The target is a polymerase nucleotidyl transferase domain-containing protein from Actinomycetota.

Target sequence: MDLGSPVLDIAPAVRGALLQALARLEQPVTRRRLAAAAGVAPGNASAVIEELIRAGLVSETIAGRSSMVVLNRDHLAAGPVLALAGLRGELIRRLRERLSSWPELHGAWLFGSVARGDADGDSDVDLLIVADELQANALHERLSRLQADVRSWTGNDLQLVEHSPSSWRKLVRAENPLVDQVRLDGIALAGDAASLLERQR

Starting minibinder sequence: MSLEEKLKEIEKEFIEDIKELFEIYGEGFEGILEDFLEKGKSKEEFEEDVYNLVQNFDNNVKHAYLHYVFLKKKAIKEYEEEKR

Folding the sequences together gives this model.
């Protein structure tokens, strides 16, 4: 699964990029701004935008001298497009649901390319946990199950970084780049994530 | 403390981190083996659990090494800044 732009698994190239961008944009935009949001050159986008307008999946509105485009949410295909575009959010929701009841967890985050929003189909799902009793068989079994489930849901691997509270505090005090990465882009999944990121003296 | 002494201390910390990882994942393997032999886990479940444990060990060894490299670079940078 393209973890950053899941519409591309179904609608590849320019069309997939435009549909993914349209799903993220809640307001009408110019064609140029849509192409920029999709990461597509305006010349490559033009014909595909016209095709989507002809299909009725994109609405065009004239506001004064400006041509504005938006996803037509009344179209029968809009729901499926929005669902595909939202699969990263569904992954995050499932991870939060699974991790919410684990008694050993002090905190958990997504980090790396999925957390930044720049993942692709070859990206791993990077999970950081801070937990008690890292040696406990019950924790290893839950992690193994979660890894299997993420592989089943996405076709991508779950990569684990595991710390005890004490080893995590050592990284925070040293100002390890992983800590700064999690502060900047990390998505909190469980526990008291905010307190674990506080700077130490 | 001299740069040489700081670098030796950082190296000792890395060795301790690796020893801790061996203890954690060694005990994890003992638990997986016990579940297979005594609690009726299938061969397929056992093989999956071992595979995931080894992947987790490998990834955490990599991150311990990256921390070690970071600490060395930081110590060298601080030493060079004091020498200016």
């Amino acid at each position: 699964m393209d973890l950053g732009s899941p519409v591309l698994d179904i609608a590849p190239a320019v069309r997939g990029a435009l549909l993914q961008a349209l799903a993220r944009l809640e307001q009408p935009v110019t064609r140029r701004r849509l192409a920029a949001a999709a990461g597509v050159a305006p010349g490559n986008a033009s014909a595909v935008i016209e095709e989507l307008i002809r299909a009725g999946l994109v609405s065009e509105t004239i506001a004064g001298r400006s041509s504005m485009v938006v996803l037509n949410r009344d179209h029968l295909a809009a729901g499926p497009v929005l669902a595909l575009a939202g699969l990263r959010g569904e992954l995050i929701r499932r991870l939060r649901e699974r991790l919410s009841s684990w008694p050993e967890l002090h905190g958990a985050w997504l980090f790396g390319s999925v957390a930044r929003g720049d993942a692709d189909g070859d990206s791993d799902v990077d999970l950081l946990i801070v937990a008690d009793e890292l040696q406990a068989n019950a924790l290893h079994e839950r992690l193994s199950r979660l890894q299997a489930d993420v592989r089943s849901w996405t076709g991508n691997d779950l990569q684990l970084v595991e710390h005890s509270p004490s080893s995590w505090r050592k990284l925070v005090r040293a100002e390890n780049p992983l800590v700064d990465q999690v502060r900047l882009d990390g998505i909190a999944l469980a526990g008291d994530a905010a307190s674990l990121l506080e700077r130490q003296r | 403390m001299s740069l040489e002494e700081k670098l030796k201390e950082i190296e000792k910390e890395f060795i301790e981190d690796i020893k801790e990882l061996f203890e954690i994942y060694g005990e994890g393997f003992e638990g997986i083996l016990e579940d297979f032999l005594e609690k009726g886990k299938s061969k397929e479940e056992f093989e999956e659990d071992v595979y995931n444990l080894v992947q987790n060990f490998d990834n955490n060894v990599k991150h311990a090494y990256l921390h070690y490299v970071f600490l060395k670079k930081k110590a060298i940078k601080e030493y060079e800044e004091e020498k200016r």

Nothing here has been measured: the structures and the outcomes are all computed predictions.

With Lys73 to Glu in its second helix, does the binder retain, exceed or fall short of the starting design's binding? It is predicted to exceed it. Neither side chain keeps a steady contact with the target, and the only change at the interface is that binder Asn52 stops packing against target Ser144, so the contacts do not explain the gain. This variant becomes the parent, the best design so far and the one to which new swaps are made.

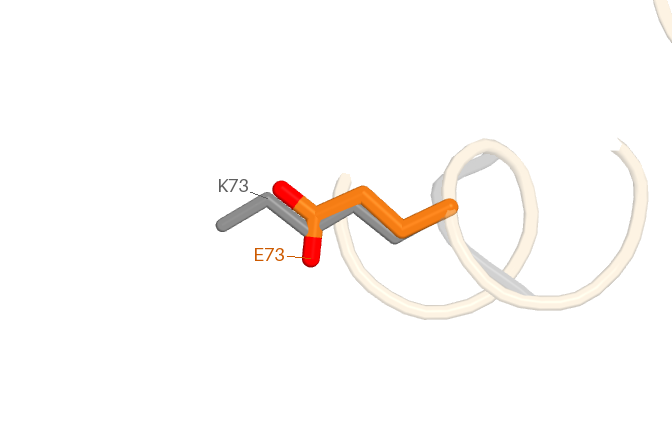
Lys73 to Glu, with the old side chain in gray and the new in orange; target residues, blue in the close-ups, are too distant to appear here. Here and below, any dashes link polar atoms that lie close in one sampled model; the text counts only contacts that most of the models share.

How would binding shift if the parent took on Leu37 to Phe and Gln55 to Met? It would probably strengthen, according to the prediction. Position 37, in the first helix, has no lasting contact with the target as either residue. In the second helix, Gln55 only grazes target Asp157, whereas Met55 lies against both Asp157 and the strand residue Gln159. Elsewhere, binder Asn52 regains its packing with target Ser144, while binder Leu53 eases away from target His140. Methionine's flexible, nonpolar chain may suit the carbon portions of its polar neighbours, but this step cannot divide the credit between the swaps. Both are carried forward.

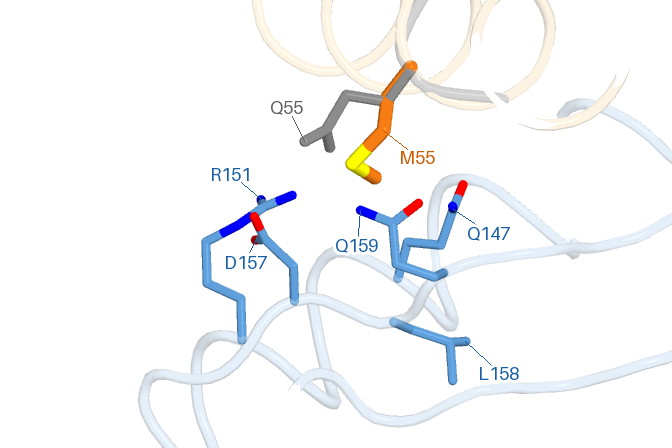
Gln55 to Met, with target Gln147, Arg151, Asp157, Leu158 and Gln159.

Does Leu53 to Phe compromise binding? Yes, predicted binding is weaker than the parent's. Leu53, in the second helix, brushes target His140, and the larger phenylalanine finds no steady partner at all. Packing is also lost between binder Tyr25 and target His140, and between binder Asn52 and target Ser144. The rigid ring may fit poorly enough to disturb its surroundings. Leu53 stays.

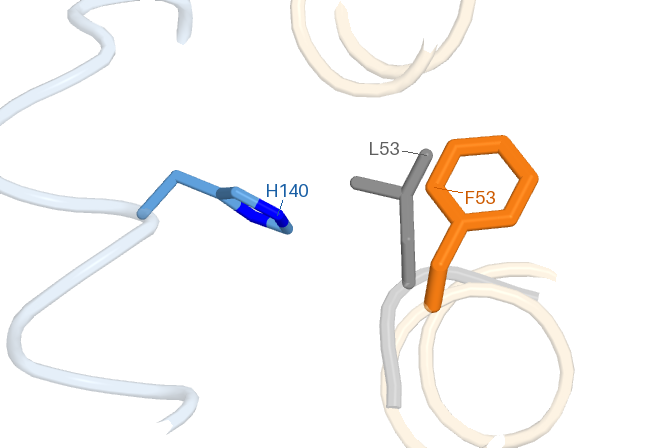
Leu53 to Phe, beside target His140.

After His67 to Asn, does the binder hold the target more or less tightly? More tightly, the modelling suggests. His67, in the second helix, rests against target Leu171 and hydrogen-bonds to Asn176 in a target loop. Asparagine keeps the hydrogen bond and gives up the packing. Perhaps the bond is what matters here and a compact amide supplies it more comfortably, though no new contact accounts for the gain. Asn67 joins the parent.

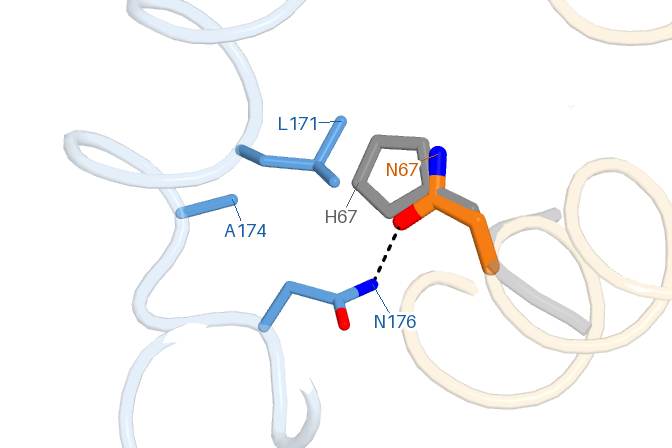
His67 to Asn, with target Leu171, Ala174 and Asn176.

Does a variant with Asn59 to His match, exceed or fall short of this new parent? It is predicted to fall far short. From the second helix, Asn59 packs against target Gln159 and hydrogen-bonds to the backbone of Leu160 in the same strand. Histidine touches both residues, but its hydrogen bond goes to Gln159 instead, and binder Tyr51 loses its bond to target Asp157. A strand's backbone has little freedom to adjust to a partner, so asparagine's particular reach probably matters. The swap is dropped.

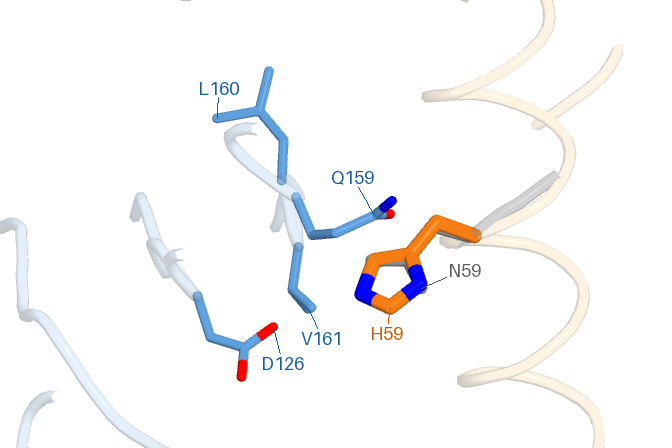
Asn59 to His, with target Asp126, Gln159, Leu160 and Val161.

What would happen to binding with Glu13 to Leu and Glu45 to Asp together? It would be expected to weaken. Glu13, in the first helix, has a glancing contact with target Lys170 that leucine lacks. Glu45, in the second, forms a salt bridge with target Arg145, while Asp45 holds no steady contact. Aspartate has the same charge but is one carbon shorter, which may leave the arginine out of reach. Either swap could be responsible, and neither is kept.

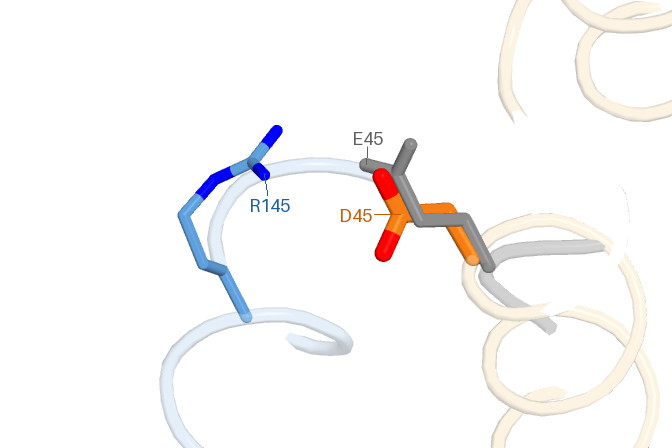
Glu45 to Asp, beside target Arg145.

Is binding compromised by Glu23 to Lys combined with Asn56 to Trp? Yes, in the prediction it is. Position 23, in the first helix, does not engage the target with either charge. Asn56, in the second, hydrogen-bonds to target Gln147 and sits against Leu160. Tryptophan still meets Leu160 but trades the Gln147 bond for packing and a hydrogen bond with target Glu162. Meanwhile, binder Tyr25 loses target His140 and Glu162, and binder Glu27 loses target Gln135. The bulky indole may displace Tyr25, although a paired step cannot establish that. The parent is unchanged.

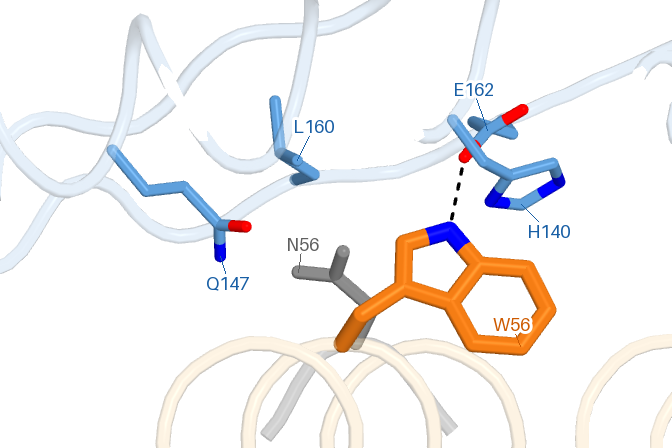
Asn56 to Trp, with target His140, Gln147, Leu160 and Glu162.

After Gly28 to Tyr, is the target bound more or less tightly? Much less tightly, as modelled. Gly28, in the first helix, scarcely reaches target His140. Tyrosine packs against target His140 and Glu162 and hydrogen-bonds to Glu162 and the Leu134 backbone. Binder Ile32, Tyr51 and Asn56 pick up contacts too. However, binder Tyr25 comes away from His140, and binder Lys41 loses its salt bridge to target Glu141. Glycine may leave room that this arrangement needs, and added contacts evidently do not guarantee a better design. Gly28 remains.

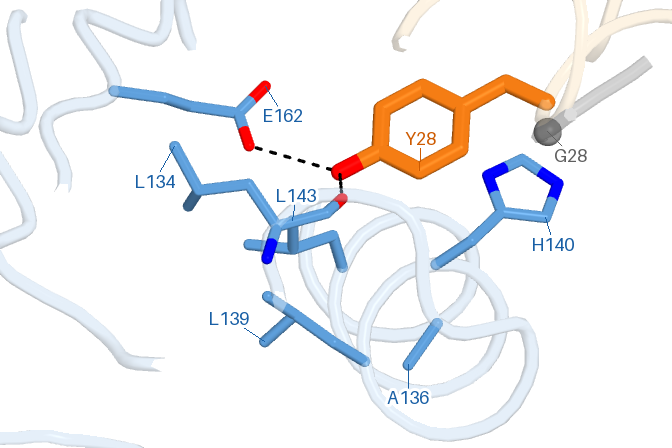
Gly28 to Tyr, with target Leu134, Ala136, Leu139, His140, Leu143 and Glu162.

Does Asn56 to Trp on its own retain, exceed or fall short of the parent's binding? The prediction puts it far short. Where asparagine engages target Gln147 and Leu160, the tryptophan variant cannot be placed reliably on the target, so it has no contacts to interpret. This step shows that the swap is unfavorable without Lys23, plausibly because the site suits a small polar side chain. Why the earlier pair suffers less is unclear. Asn56 is retained.

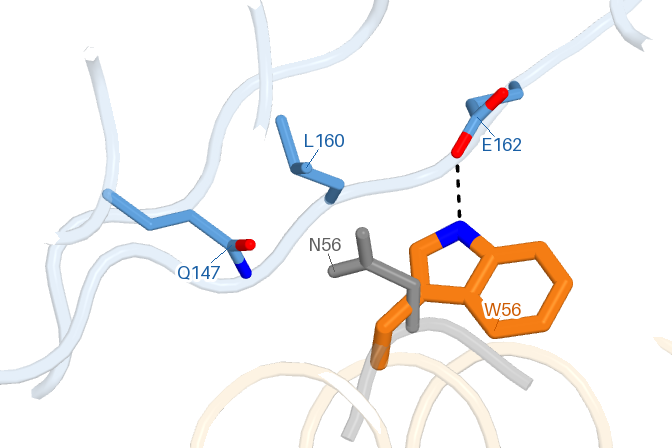
Asn56 to Trp, with target Gln147, Leu160 and Glu162.

How would binding shift with Met55 to Asn and Asn67 to His? It would likely weaken, going by the computation. Asn55 hydrogen-bonds to target Gln159 but lacks methionine's packing across Asp157 and Gln159. His67 recovers its contact with target Leu171 and keeps the bond to Asn176. Binder Lys41 also moves clear of the like-charged target Arg145, which does not save the variant. Since the swap at 67 undoes an earlier gain, the decline cannot be pinned on position 55. Both swaps are discarded.

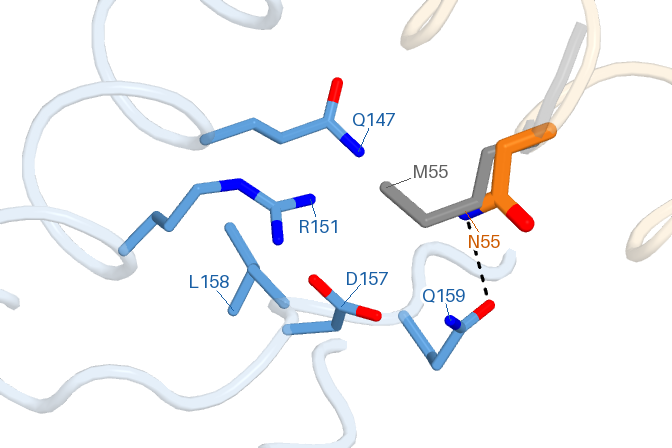
Met55 to Asn, with target Gln147, Arg151, Asp157, Leu158 and Gln159.

Does Met55 to Lys compromise binding? Yes, it is predicted to. Lysine stays against target Asp157 and adds a salt bridge to it, but lets go of Gln159. Salt bridges disappear from binder Lys41 to target Glu141 and from binder Glu48 to target Arg151, as does the packing of binder Tyr51 against that arginine. A positive charge introduced near Arg151 may upset more pairings than it creates. The parent keeps Met55.

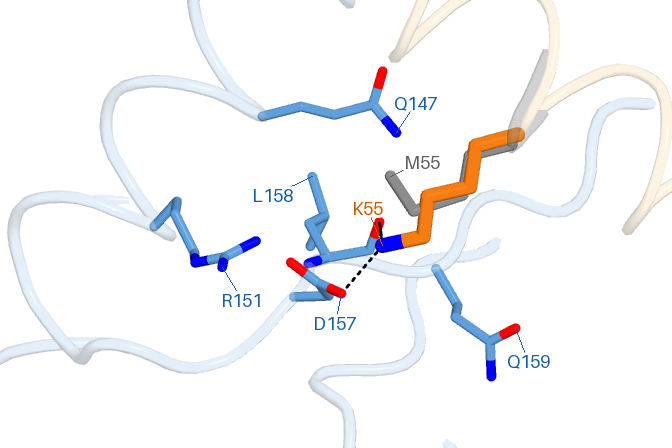
Met55 to Lys, with target Gln147, Arg151, Asp157, Leu158 and Gln159.

After Glu13 to Lys and Glu48 to His, does the binder grip more or less firmly? Far less firmly, the prediction suggests. In the parent, Glu13 skims target Lys170, while Glu48, in the second helix, rests on target Ala148 and forms a salt bridge with Arg151. The variant yields no trustworthy bound structure. Each swap removes a negative charge near a positive target residue, so either or both could be to blame. Neither goes forward.

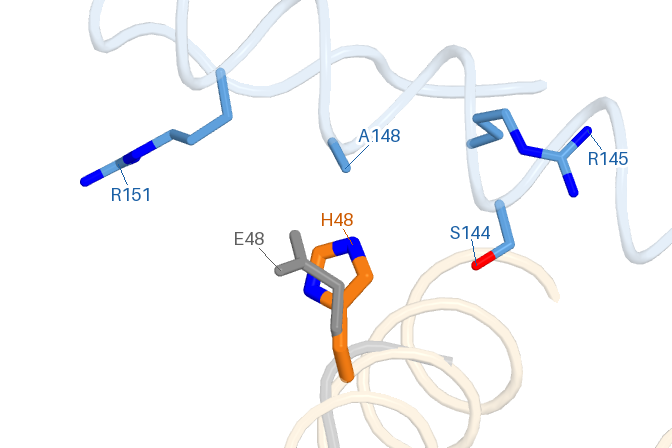
Glu48 to His, with target Ser144, Arg145, Ala148 and Arg151.

With Ile24 to Val and Phe70 to Arg, does the design equal, surpass or trail the parent? It trails by a wide margin in predicted binding. Ile24, in the first helix, nestles against target Leu134 and Gln135. Phe70, in the second, covers the target's Ala174, Glu175, Asn176 and Pro177. Valine shortens one nonpolar side chain, and arginine replaces the other with a charged one. The variant's position on the target is too uncertain to show which matters more, and both swaps are set aside.

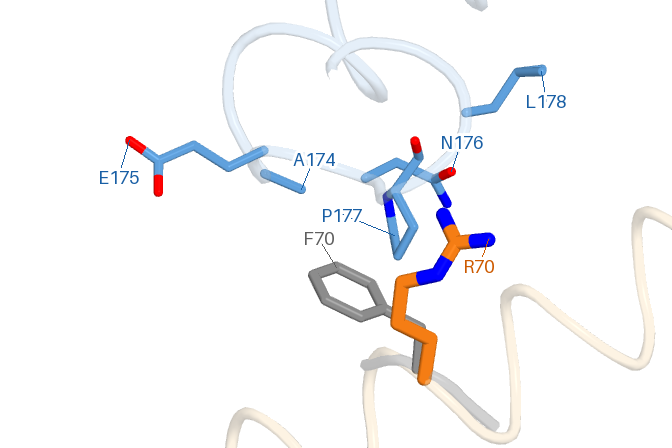
Phe70 to Arg, with the variant laid onto the parent's pose beside target Ala174, Glu175, Asn176, Pro177 and Leu178.

How would binding respond to Phe70 to Ser? It would be expected to weaken sharply. The parent's ring spans target Ala174 through Pro177, and with serine in its place no dependable complex emerges. This time the effect belongs to position 70 alone. A small hydroxyl side chain probably cannot replace the broad nonpolar face that phenylalanine lays over this helix end and loop. Phe70 stays.

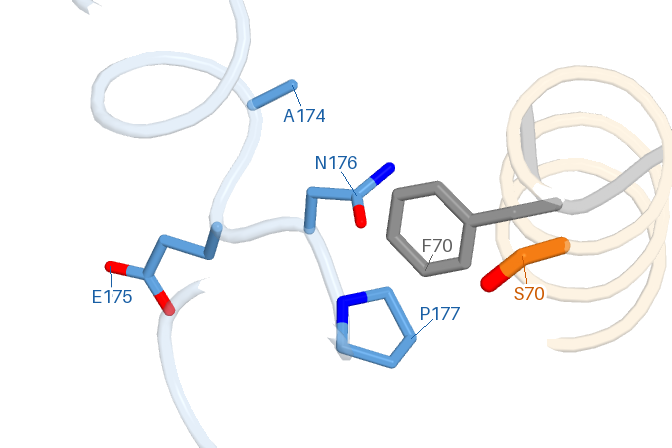
Phe70 to Ser, with target Ala174, Glu175, Asn176 and Pro177.

Is binding compromised by Asn52 to Gln? Yes, and the predicted loss is large. Asn52, in the second helix, hydrogen-bonds to the backbone and side chain of target Ser144 and to Arg151, while packing against Ser144 and Gln147. Glutamine bonds to and packs against Gln147 only. Binder Lys41 also loses its salt bridge with target Glu141, and binder Glu48 lifts off target Ala148. The amide is the same, but an extra carbon probably carries it past its partners. The swap is not kept.

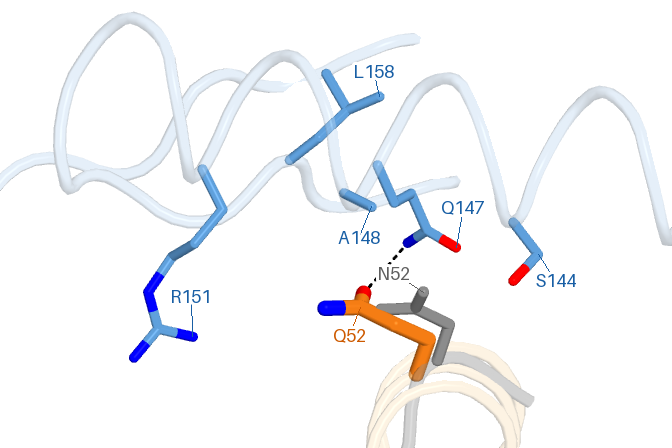
Asn52 to Gln, with target Ser144, Gln147, Ala148, Arg151 and Leu158.

After Ile24 to Leu, does the binder hold on more or less tightly? Much less tightly, by the prediction. Isoleucine meets target Leu134 and Gln135, whereas leucine meets only Gln135. Binder Tyr25 and Asn52 also lose their packing with target His140 and Ser144, respectively. The two side chains are equal in size and differ in where they branch, so shape appears to count here. Ile24 remains.

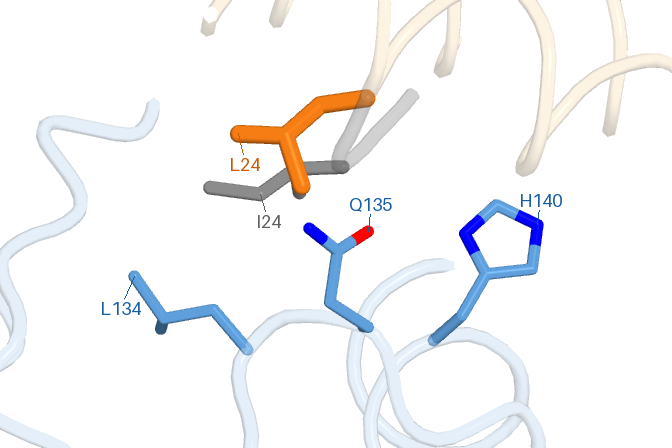
Ile24 to Leu, with target Leu134, Gln135 and His140.

The best design overall carries Lys73 to Glu, Leu37 to Phe, Gln55 to Met and His67 to Asn. It is predicted to be far better than the starting design, and its interface is modelled with confidence.

Final sequence: MSLEEKLKEIEKEFIEDIKELFEIYGEGFEGILEDFFEKGKSKEEFEEDVYNLVMNFDNNVKHAYLNYVFLKEKAIKEYEEEKR

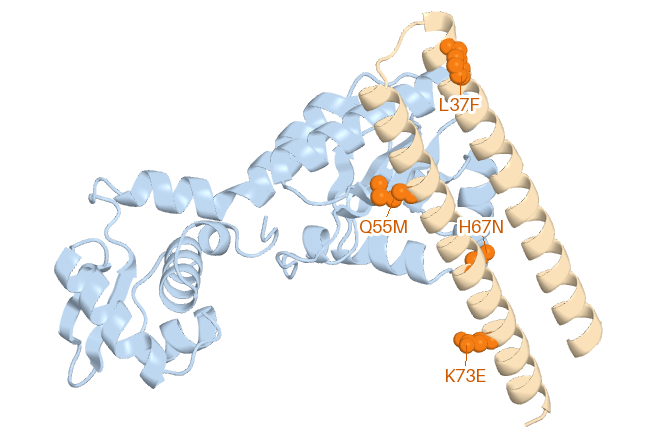
The whole final complex, with the target in pale blue, the binder in pale orange and the side chains that differ from the start as orange spheres.

Against this target, the predictions favor a binder helix lined with short amides. Binder Asn52 fits against target Ser144, Gln147 and Arg151, binder Asn56 bonds to Gln147, and binder Asn59 bonds to the target backbone at Leu160. A larger replacement at any of these is costly. Asparagine is also preferred to histidine at binder position 67, facing target Asn176. Binder Asn60 reaches the target's strand backbone as well, though no step tests it.

Around this polar center, the predictions favor nonpolar side chains of particular shapes: phenylalanine at 70 over target Ala174 to Pro177, isoleucine at 24 against target Leu134 and Gln135, and methionine at 55 across target Asp157 and Gln159. The binder's acidic Glu45 and Glu48 complement target Arg145 and Arg151, although the evidence for each comes from paired swaps. Glutamate is preferred to lysine at 73 for reasons the contacts do not reveal.

The changes to avoid are aromatic bulk at binder positions 28, 53 and 56, a positive charge at 55, and the loss of the ring at 70. Several unfavorable variants also separate binder Tyr25 from target His140 or binder Lys41 from target Glu141, so the predictions appear to favor preserving those pairings over adding new contacts at their expense.